# Editing a nanobody against CutA

The target is the divalent-cation tolerance protein CutA from Nitrososphaerota.

Target sequence: MSKAKAVIVVSTFSTEESAAEIGKKLVEKGLCACVNFTKIRSIYSWKGRVEDQPEYIAFFKVAKGSAKALKEELARVHPYDVPEIVEIKMSDVSKPYLSWLVDAESAHRVAKKRDHPSKR

Starting nanobody, numbered sequentially along the chain: QVQLQESGGGLVQPGGSLRLSCAASGRTVSEYIVSWFRQAPGKEREFVAVANWKKGSTFYADSVQGRFTVSRDDAKNTVYLQMNSLKPEDTAVYYCAIQELRPFAAGPIYWGQGTQVTVSA

Predicted complex (target, then binder):
């Protein structure tokens, strides 16, 4: 069977609205097949204090071969200074889902002659 | 802590322009992520734009791309939203929001009280 692989790229956003708009743009560019996101609480230490802040965690599902391009564009548009951008391997993906994921990305790129949507 | 004061809203004809201002006290605007949101009556709040000047990035919603521009005046500690080619669908209460810059993590978000923009004949 195919050696195709997929990964999850994880990032966090401060508002639901920014996660949704950025996520939509990245899917429209064919840089990932889909994104899911949900509200979370982020607990961390900052300047001697423990913070507890709402965030939105996003899971971008992307073919392995597209992950670098996704991460680069995400870093470029992301509102945070040094955003969390983490790649997680999918050690096992059902074949129908993997096939859909690869096809979904390709469908968006067909109209755009090239590998990546136009950038400036 | 941090207080935001929006201004510059008003009534404008379609095709017109407005510049919204968001004056911050307590922190310099160059040290935060600055966002603009809007909410029309009966609709959910909508993302408009975000700027991180330390990183040198901006991002705009598709609905305003090419028509709206975020800028700042460091001397006045003020952020601006220049709104050109206004359409009736841009009618909303506009909010600025700022968030402290932190590595890899969200700090608290501070919201302004909003300023009304009405685009109609």
């Amino acid at each position: 069977m195919s050696k195709a692989k997929a990964v999850i790229v994880v990032s966090t956003f401060s508002t639901e609205e920014s996660a949704a708009e950025i996520g939509k743009k990245l899917v429209e560019k064919g840089l990932c097949a889909c994104v899911n996101f949900t509200k979370i609480r982020s607990i961390y230490s900052w300047k001697g204090r423990v913070e507890d802040q709402p965030e939105y965690i996003a899971f971008f599902k992307v073919a392995k071969g597209s992950a670098k391009a996704l991460k680069e564009e995400l870093a470029r548009v992301h509102p945070y200074d040094v955003p969390e951008i983490v790649e997680i391997k999918m050690s096992d993906v059902s074949k129908p889902y993997l096939s859909w994921l690869v096809d979904a990305e390709s469908a968006h790129r067909v109209a755009k002659k090239r590998d990546h949507p136009s950038k400036r | 802590q941090v207080q935001l004061q929006e201004s510059g809203g008003g009534l404008v004809q379609p095709g017109g322009s407005l510049r919204l201002s968001c004056a911050a006290s307590g922190r310099t605007v160059s040290e935060y992520i600055v966002s603009w949101f809007r909410q029309a009556p009966g609709k959910e709040r909508e993302f408009v734009a975000v700027a991180n000047w330390k990183k040198g990035s901006t991002f705009y919603a598709d609905s305003v791309q090419g028509r709206f521009t975020v800028s700042r005046d460091d001397a006045k500690n003020t952020v601006y939203l220049q709104m050109n080619s206004l359409k009736p669908e841009d009618t909303a209460v506009y909010y600025c929001a700022i968030q402290e810059l932190r590595p890899f993590a969200a700090g608290p978000i501070y919201w302004g009280q909003g300023t009304q923009v009405t685009v109609s004949a």

All structures and binding changes described here were computed rather than measured, and reflect how a predictive model judged each variant's interface.

1. The first candidate combined F59W and F104I. The nanobody's Phe59, in CDR2, lay against the target's helical residues Glu21, Ile22, Lys25 and Val77, while Phe104 in CDR3 only grazed the target's Val82. The pair was predicted to bind more weakly than the starting design and was dropped. The model could not place it reliably, so neither edit could be singled out, although tryptophan may have been too bulky for that site.

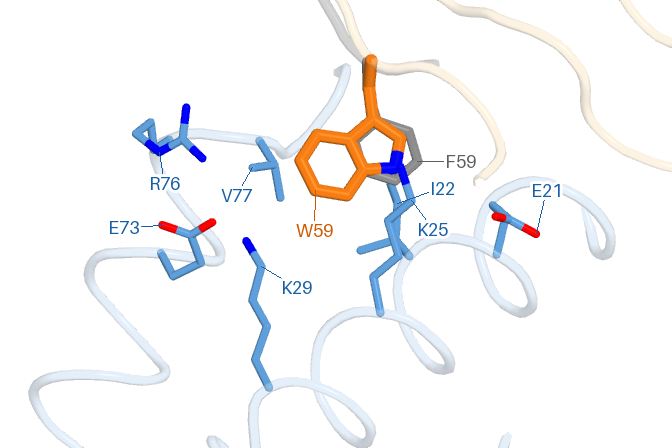
F59W near the target's Glu21, Ile22, Lys25 and Val77, with the old side chain in gray, the new one in orange and target residues in blue. In every panel, a dashed line is a polar contact in that particular model; the text counts only contacts that most of the models share.

2. Next came K55Q, S57Q and R102F. In CDR2, Lys55 hydrogen-bonded to the target backbone at Ala75, His78 and Tyr80, and Ser57 brushed Arg76 and His78. In CDR3, Arg102 rested on the target's Tyr44, Trp46 and Glu51, with a hydrogen bond to the tyrosine and a salt bridge to the glutamate. This candidate was expected to be a weaker binder and was set aside. Its position on the target was uncertain, but removing two well-connected positive charges was a plausible cost.

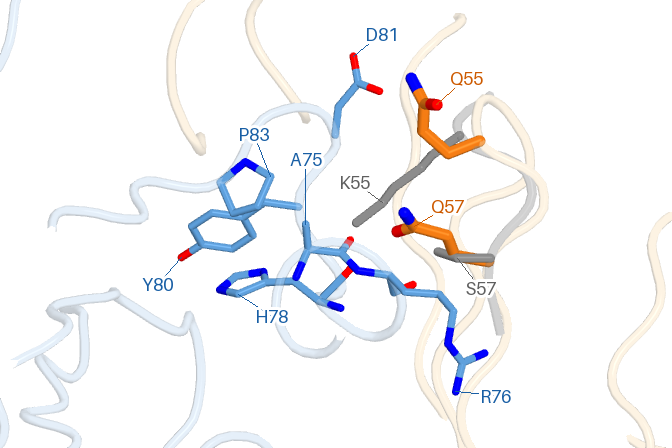
K55Q and S57Q laid onto the earlier design's pose, near the target's Ala75, Arg76, His78 and Tyr80.

3. K54I and A106R were tried together. Lys54 in CDR2 formed a salt bridge with the target's Asp81. Ala106 in CDR3 touched the target's Glu55 and hydrogen-bonded through its backbone to Glu55 and Tyr44. Predicted binding weakened, and the starting design stayed. Arg106 gained a salt bridge to Glu55, but Ile54 hardly reached Asp81, and Arg102 no longer lay against Tyr44. The new charge pair apparently did not cover those losses.

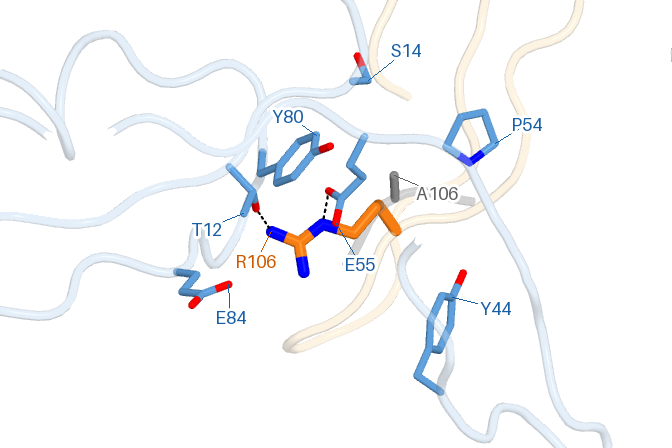
A106R near the target's Tyr44, Glu55 and Tyr80.

4. The single edit A105T changed a CDR3 alanine that sat against the target's Tyr44. It was predicted to bind much more tightly and became the best design so far. Thr105 touched both Tyr44 and Tyr80 and hydrogen-bonded to Glu55, while the nanobody's Glu100 gained a salt bridge to the target's Lys47. Threonine offers both a methyl group and a hydroxyl, which probably suited a site with aromatic rings beside an acid.

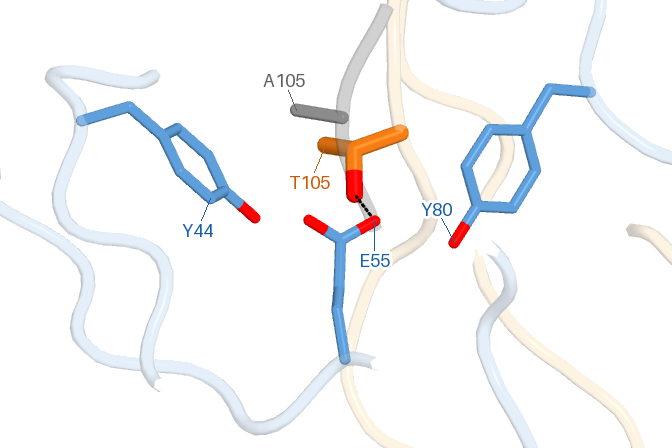
A105T among the target's Tyr44, Glu55 and Tyr80.

5. I33W replaced a CDR1 isoleucine resting on the target's Pro79 and Tyr80. The edit was predicted to be very harmful and was not kept. Trp33 retained those neighbors and added a hydrogen bond to the Pro79 backbone, yet the Glu100–Lys47 salt bridge disappeared. The large ring may have shifted the nanobody's seating, a reminder to look beyond the edited residue.

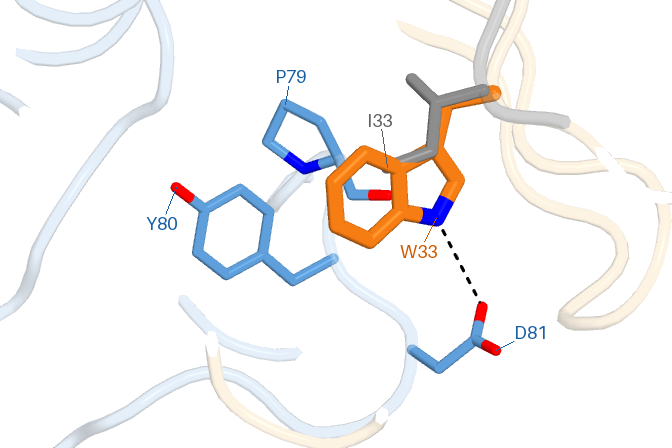
I33W beside the target's Pro79, Tyr80 and Asp81.

6. This candidate carried S30D, R102K and A106P. Ser30 in CDR1 had no lasting target contact, Arg102 engaged Tyr44, Trp46 and Glu51, and Ala106 now leaned on Tyr80. The result was expected to be a far weaker binder and was discarded. Asp30 stayed clear of the target, and Lys102 kept Trp46 and Glu51 but lost Tyr44. The Thr105–Glu55 and Glu100–Lys47 links also broke. Proline restricts the backbone and might have distorted CDR3, though its effect was not isolated.

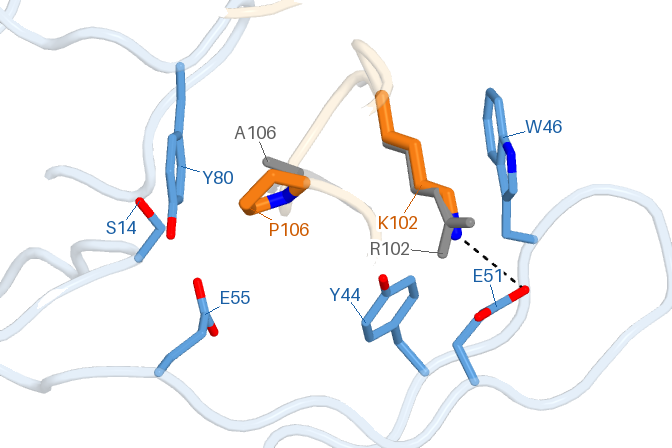
R102K and A106P near the target's Tyr44, Trp46, Glu51, Glu55 and Tyr80.

7. F104Y added a hydroxyl to a ring that only skimmed the target's Tyr80 and Val82. The model predicted much weaker binding, so the A105T design remained the best so far. Tyr104 sat more fully against Val82 and Ala106 gained backbone hydrogen bonds, but Glu100 again lost Lys47. The contacts did not clearly explain so large a drop.

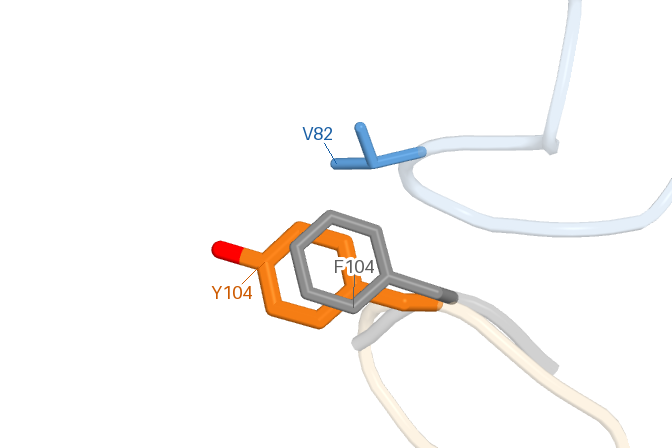
F104Y beside the target's Val82.

8. F59Y, R102K and T105S came together. Phe59 lay on the target's helices, Arg102 held Tyr44, Trp46 and Glu51, and Thr105 linked Tyr44, Tyr80 and Glu55. These conservative edits were predicted to be very harmful in combination, and none was retained. Tyr59 hydrogen-bonded to Lys25 but left Glu21, Lys102 kept arginine's partners, and Ser105 held Glu55 but lost Tyr80. Reduced packing may have contributed, although the changes looked small for the outcome.

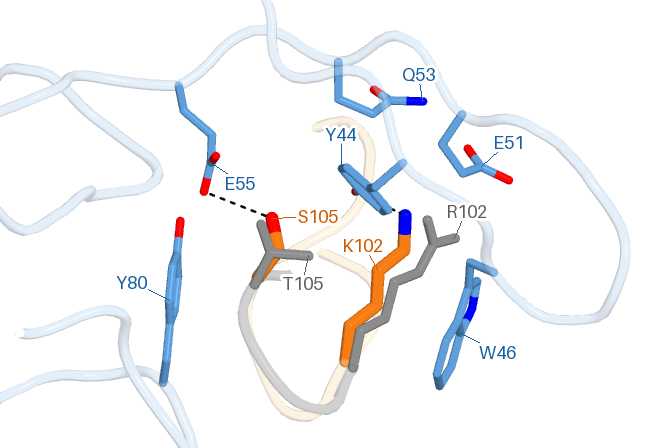
R102K and T105S near the target's Tyr44, Trp46, Glu51, Glu55 and Tyr80.

9. S57T was paired with F104G. Ser57 now hydrogen-bonded to the target's His78 backbone, and Phe104 still made only glancing contact with Tyr80 and Val82. The candidate was predicted to bind more tightly and became the best design so far, alongside the inherited A105T. Thr57 bonded to the Arg76 backbone and touched Val77, while Gly104 formed a backbone-to-backbone hydrogen bond with Val82. Removing the ring probably let the loop approach more closely, but either edit could have supplied the gain.

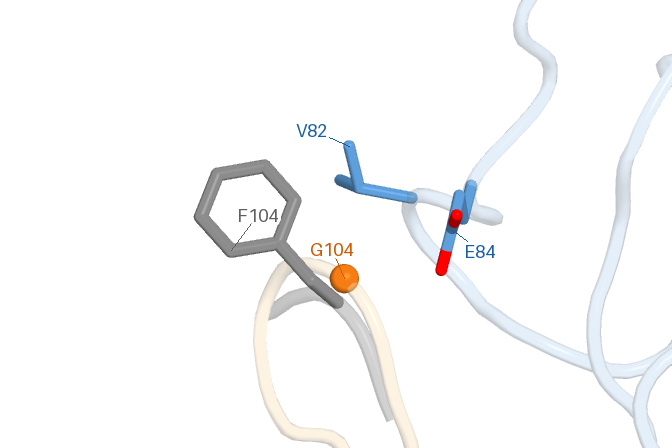
F104G near the target's Val82 and Glu84.

10. A106S altered an alanine that touched the target's Tyr80 and bonded through its backbone to Gln53. It was expected to be a weaker binder and was not carried forward. Ser106 hydrogen-bonded to Tyr80 and its backbone switched to Tyr44, while Lys55 lost contact with the target's Asp81. A hydroxyl must shed water on entering an interface, and its new bond may not have repaid that cost.

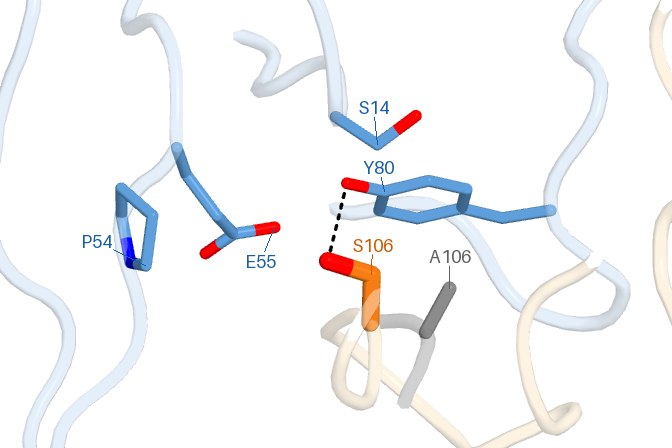
A106S near the target's Ser14, Glu55 and Tyr80.

11. The next edits were N52R, P103V and G107L. Asn52 in CDR2 hydrogen-bonded to the target's Pro79 backbone. In CDR3, Pro103 lay against the target's Trp46 and Gly107 grazed Gln53. Much weaker binding was predicted, and all three were dropped. No dependable arrangement of the complex emerged, leaving crowding by arginine or leucine, or a changed loop shape, as guesses only.

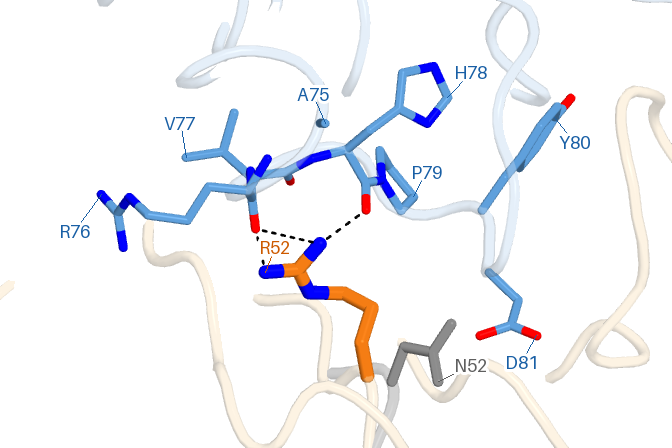
N52R near the target's His78, Pro79, Tyr80 and Asp81.

12. K54R, L101S and T105H were combined. Lys54 formed a salt bridge with the target's Asp81, Leu101 in CDR3 touched the same acid, and Thr105 contacted Tyr44 and hydrogen-bonded to Glu55. The set was predicted to be helpful and became the best design so far. Arg54 preserved the salt bridge, Ser101 added a hydrogen bond to the Asp81 backbone, and His105 lay against Tyr44 and Glu55 while keeping the hydrogen bond. Polar partners plausibly suited these acids, though the credit could not be divided.

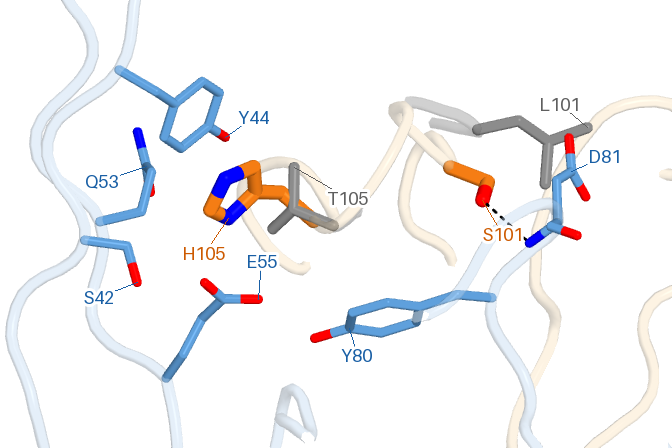
T105H and L101S near the target's Tyr44, Glu55, Tyr80 and Asp81.

13. V34T accompanied A106H. Val34 in CDR1 had no consistent target contact, and Ala106 rested on Tyr80. This candidate was predicted to bind more weakly and was set aside. Thr34 remained out of contact, while His106 reached the target's Ser14, Pro54, Glu55 and Tyr80. However, Thr57 lost Arg76 and Val77, and Glu100 lost Trp46. The larger side chain may have gained its contacts by displacing others.

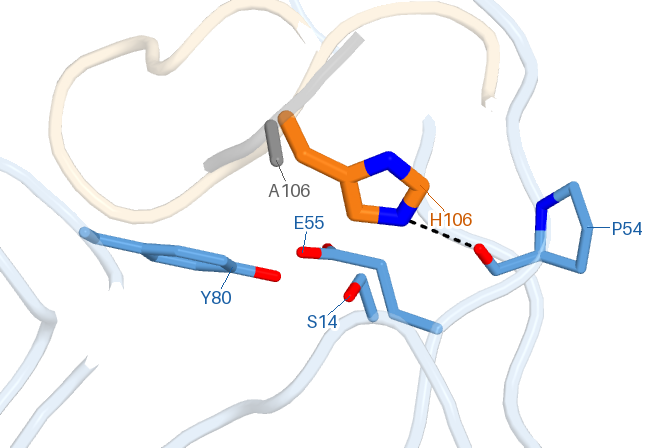
A106H among the target's Ser14, Pro54, Glu55 and Tyr80.

14. P103F replaced the proline lying against the target's Trp46. Predicted binding was about the same, and the best design so far kept its proline. Phe103 touched Val82 instead, while Glu100 gained a hydrogen bond to Trp46, in what looked like an even exchange.

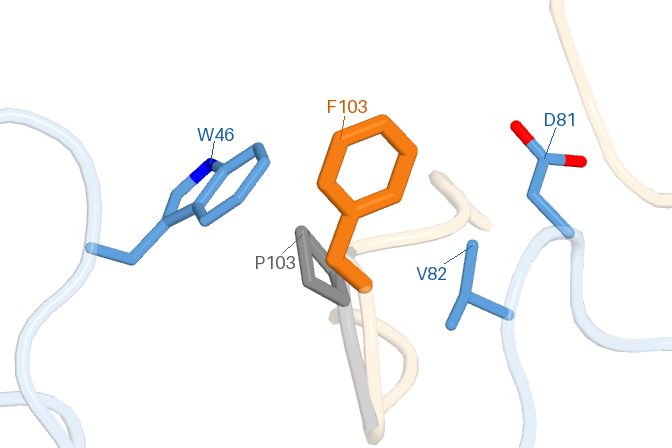
P103F near the target's Trp46, Asp81 and Val82.

15. P103R put a long, charged side chain in place of that same proline beside Trp46. The edit was predicted to be harmless but no improvement, and was not adopted. Arg103 touched both Trp46 and Val82. With three such different residues faring alike, this position appeared tolerant.

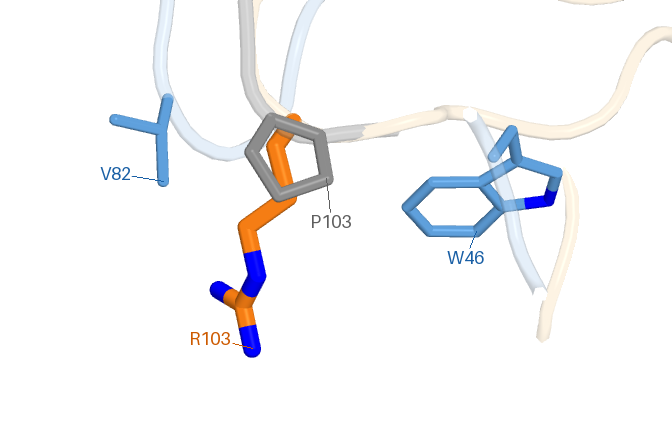
P103R beside the target's Trp46 and Val82.

16. N52A was joined by H105F. Asn52 hydrogen-bonded to the target's Asp81 and the Pro79 backbone, while His105 touched Tyr44 and hydrogen-bonded to Glu55. The pair was expected to be a weaker binder and was not kept. Ala52 merely rested on Pro79, and Phe105 lay against Ser42 and Tyr44 without engaging Glu55. Neither side chain can form hydrogen bonds, so nonpolar contact probably failed to replace the lost bonds.

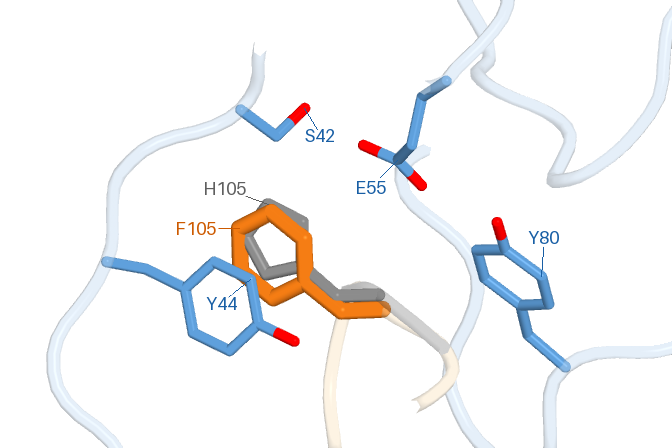
H105F near the target's Ser42, Tyr44, Glu55 and Tyr80.

The best design overall was candidate 12, carrying K54R, S57T, L101S, F104G and A105H relative to the start. It had a confidently modelled interface and was predicted to bind much more tightly than the starting nanobody.

Final sequence: QVQLQESGGGLVQPGGSLRLSCAASGRTVSEYIVSWFRQAPGKEREFVAVANWRKGTTFYADSVQGRFTVSRDDAKNTVYLQMNSLKPEDTAVYYCAIQESRPGHAGPIYWGQGTQVTVSA

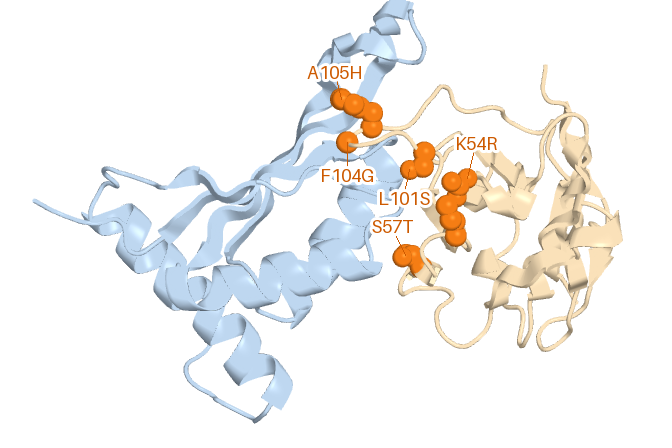
The final complex, with the target in pale blue, the nanobody in pale orange and the side chains that differ from the start as orange spheres.

Against CutA, the predictions favored a nanobody that gripped the target's loop from His78 to Val82 with polar groups: Asn52 and Lys55 for its backbone, a positive residue at 54 for Asp81, and Ser101 and Gly104 for further backbone bonds. On the target's strands, they favored threonine or histidine at 105, able to lie against Tyr44 and hydrogen-bond to Glu55. Arg102 engaged Tyr44, Trp46 and Glu51, and Glu100 paired with Lys47. Phe59 and Thr57 covered the target's helices, supported by the unedited framework residues Phe37, Arg45, Phe47 and Asp62.

The predictions argued against tryptophan at 33, tyrosine at 104 and serine at 106. Every candidate replacing Asn52, Phe59, Arg102 or Ala106 also fared worse, though mostly with other edits present, whereas position 103 accepted varied side chains. Overall, the predictions favored well-placed hydrogen bonds that preserved the surrounding contacts over added bulk.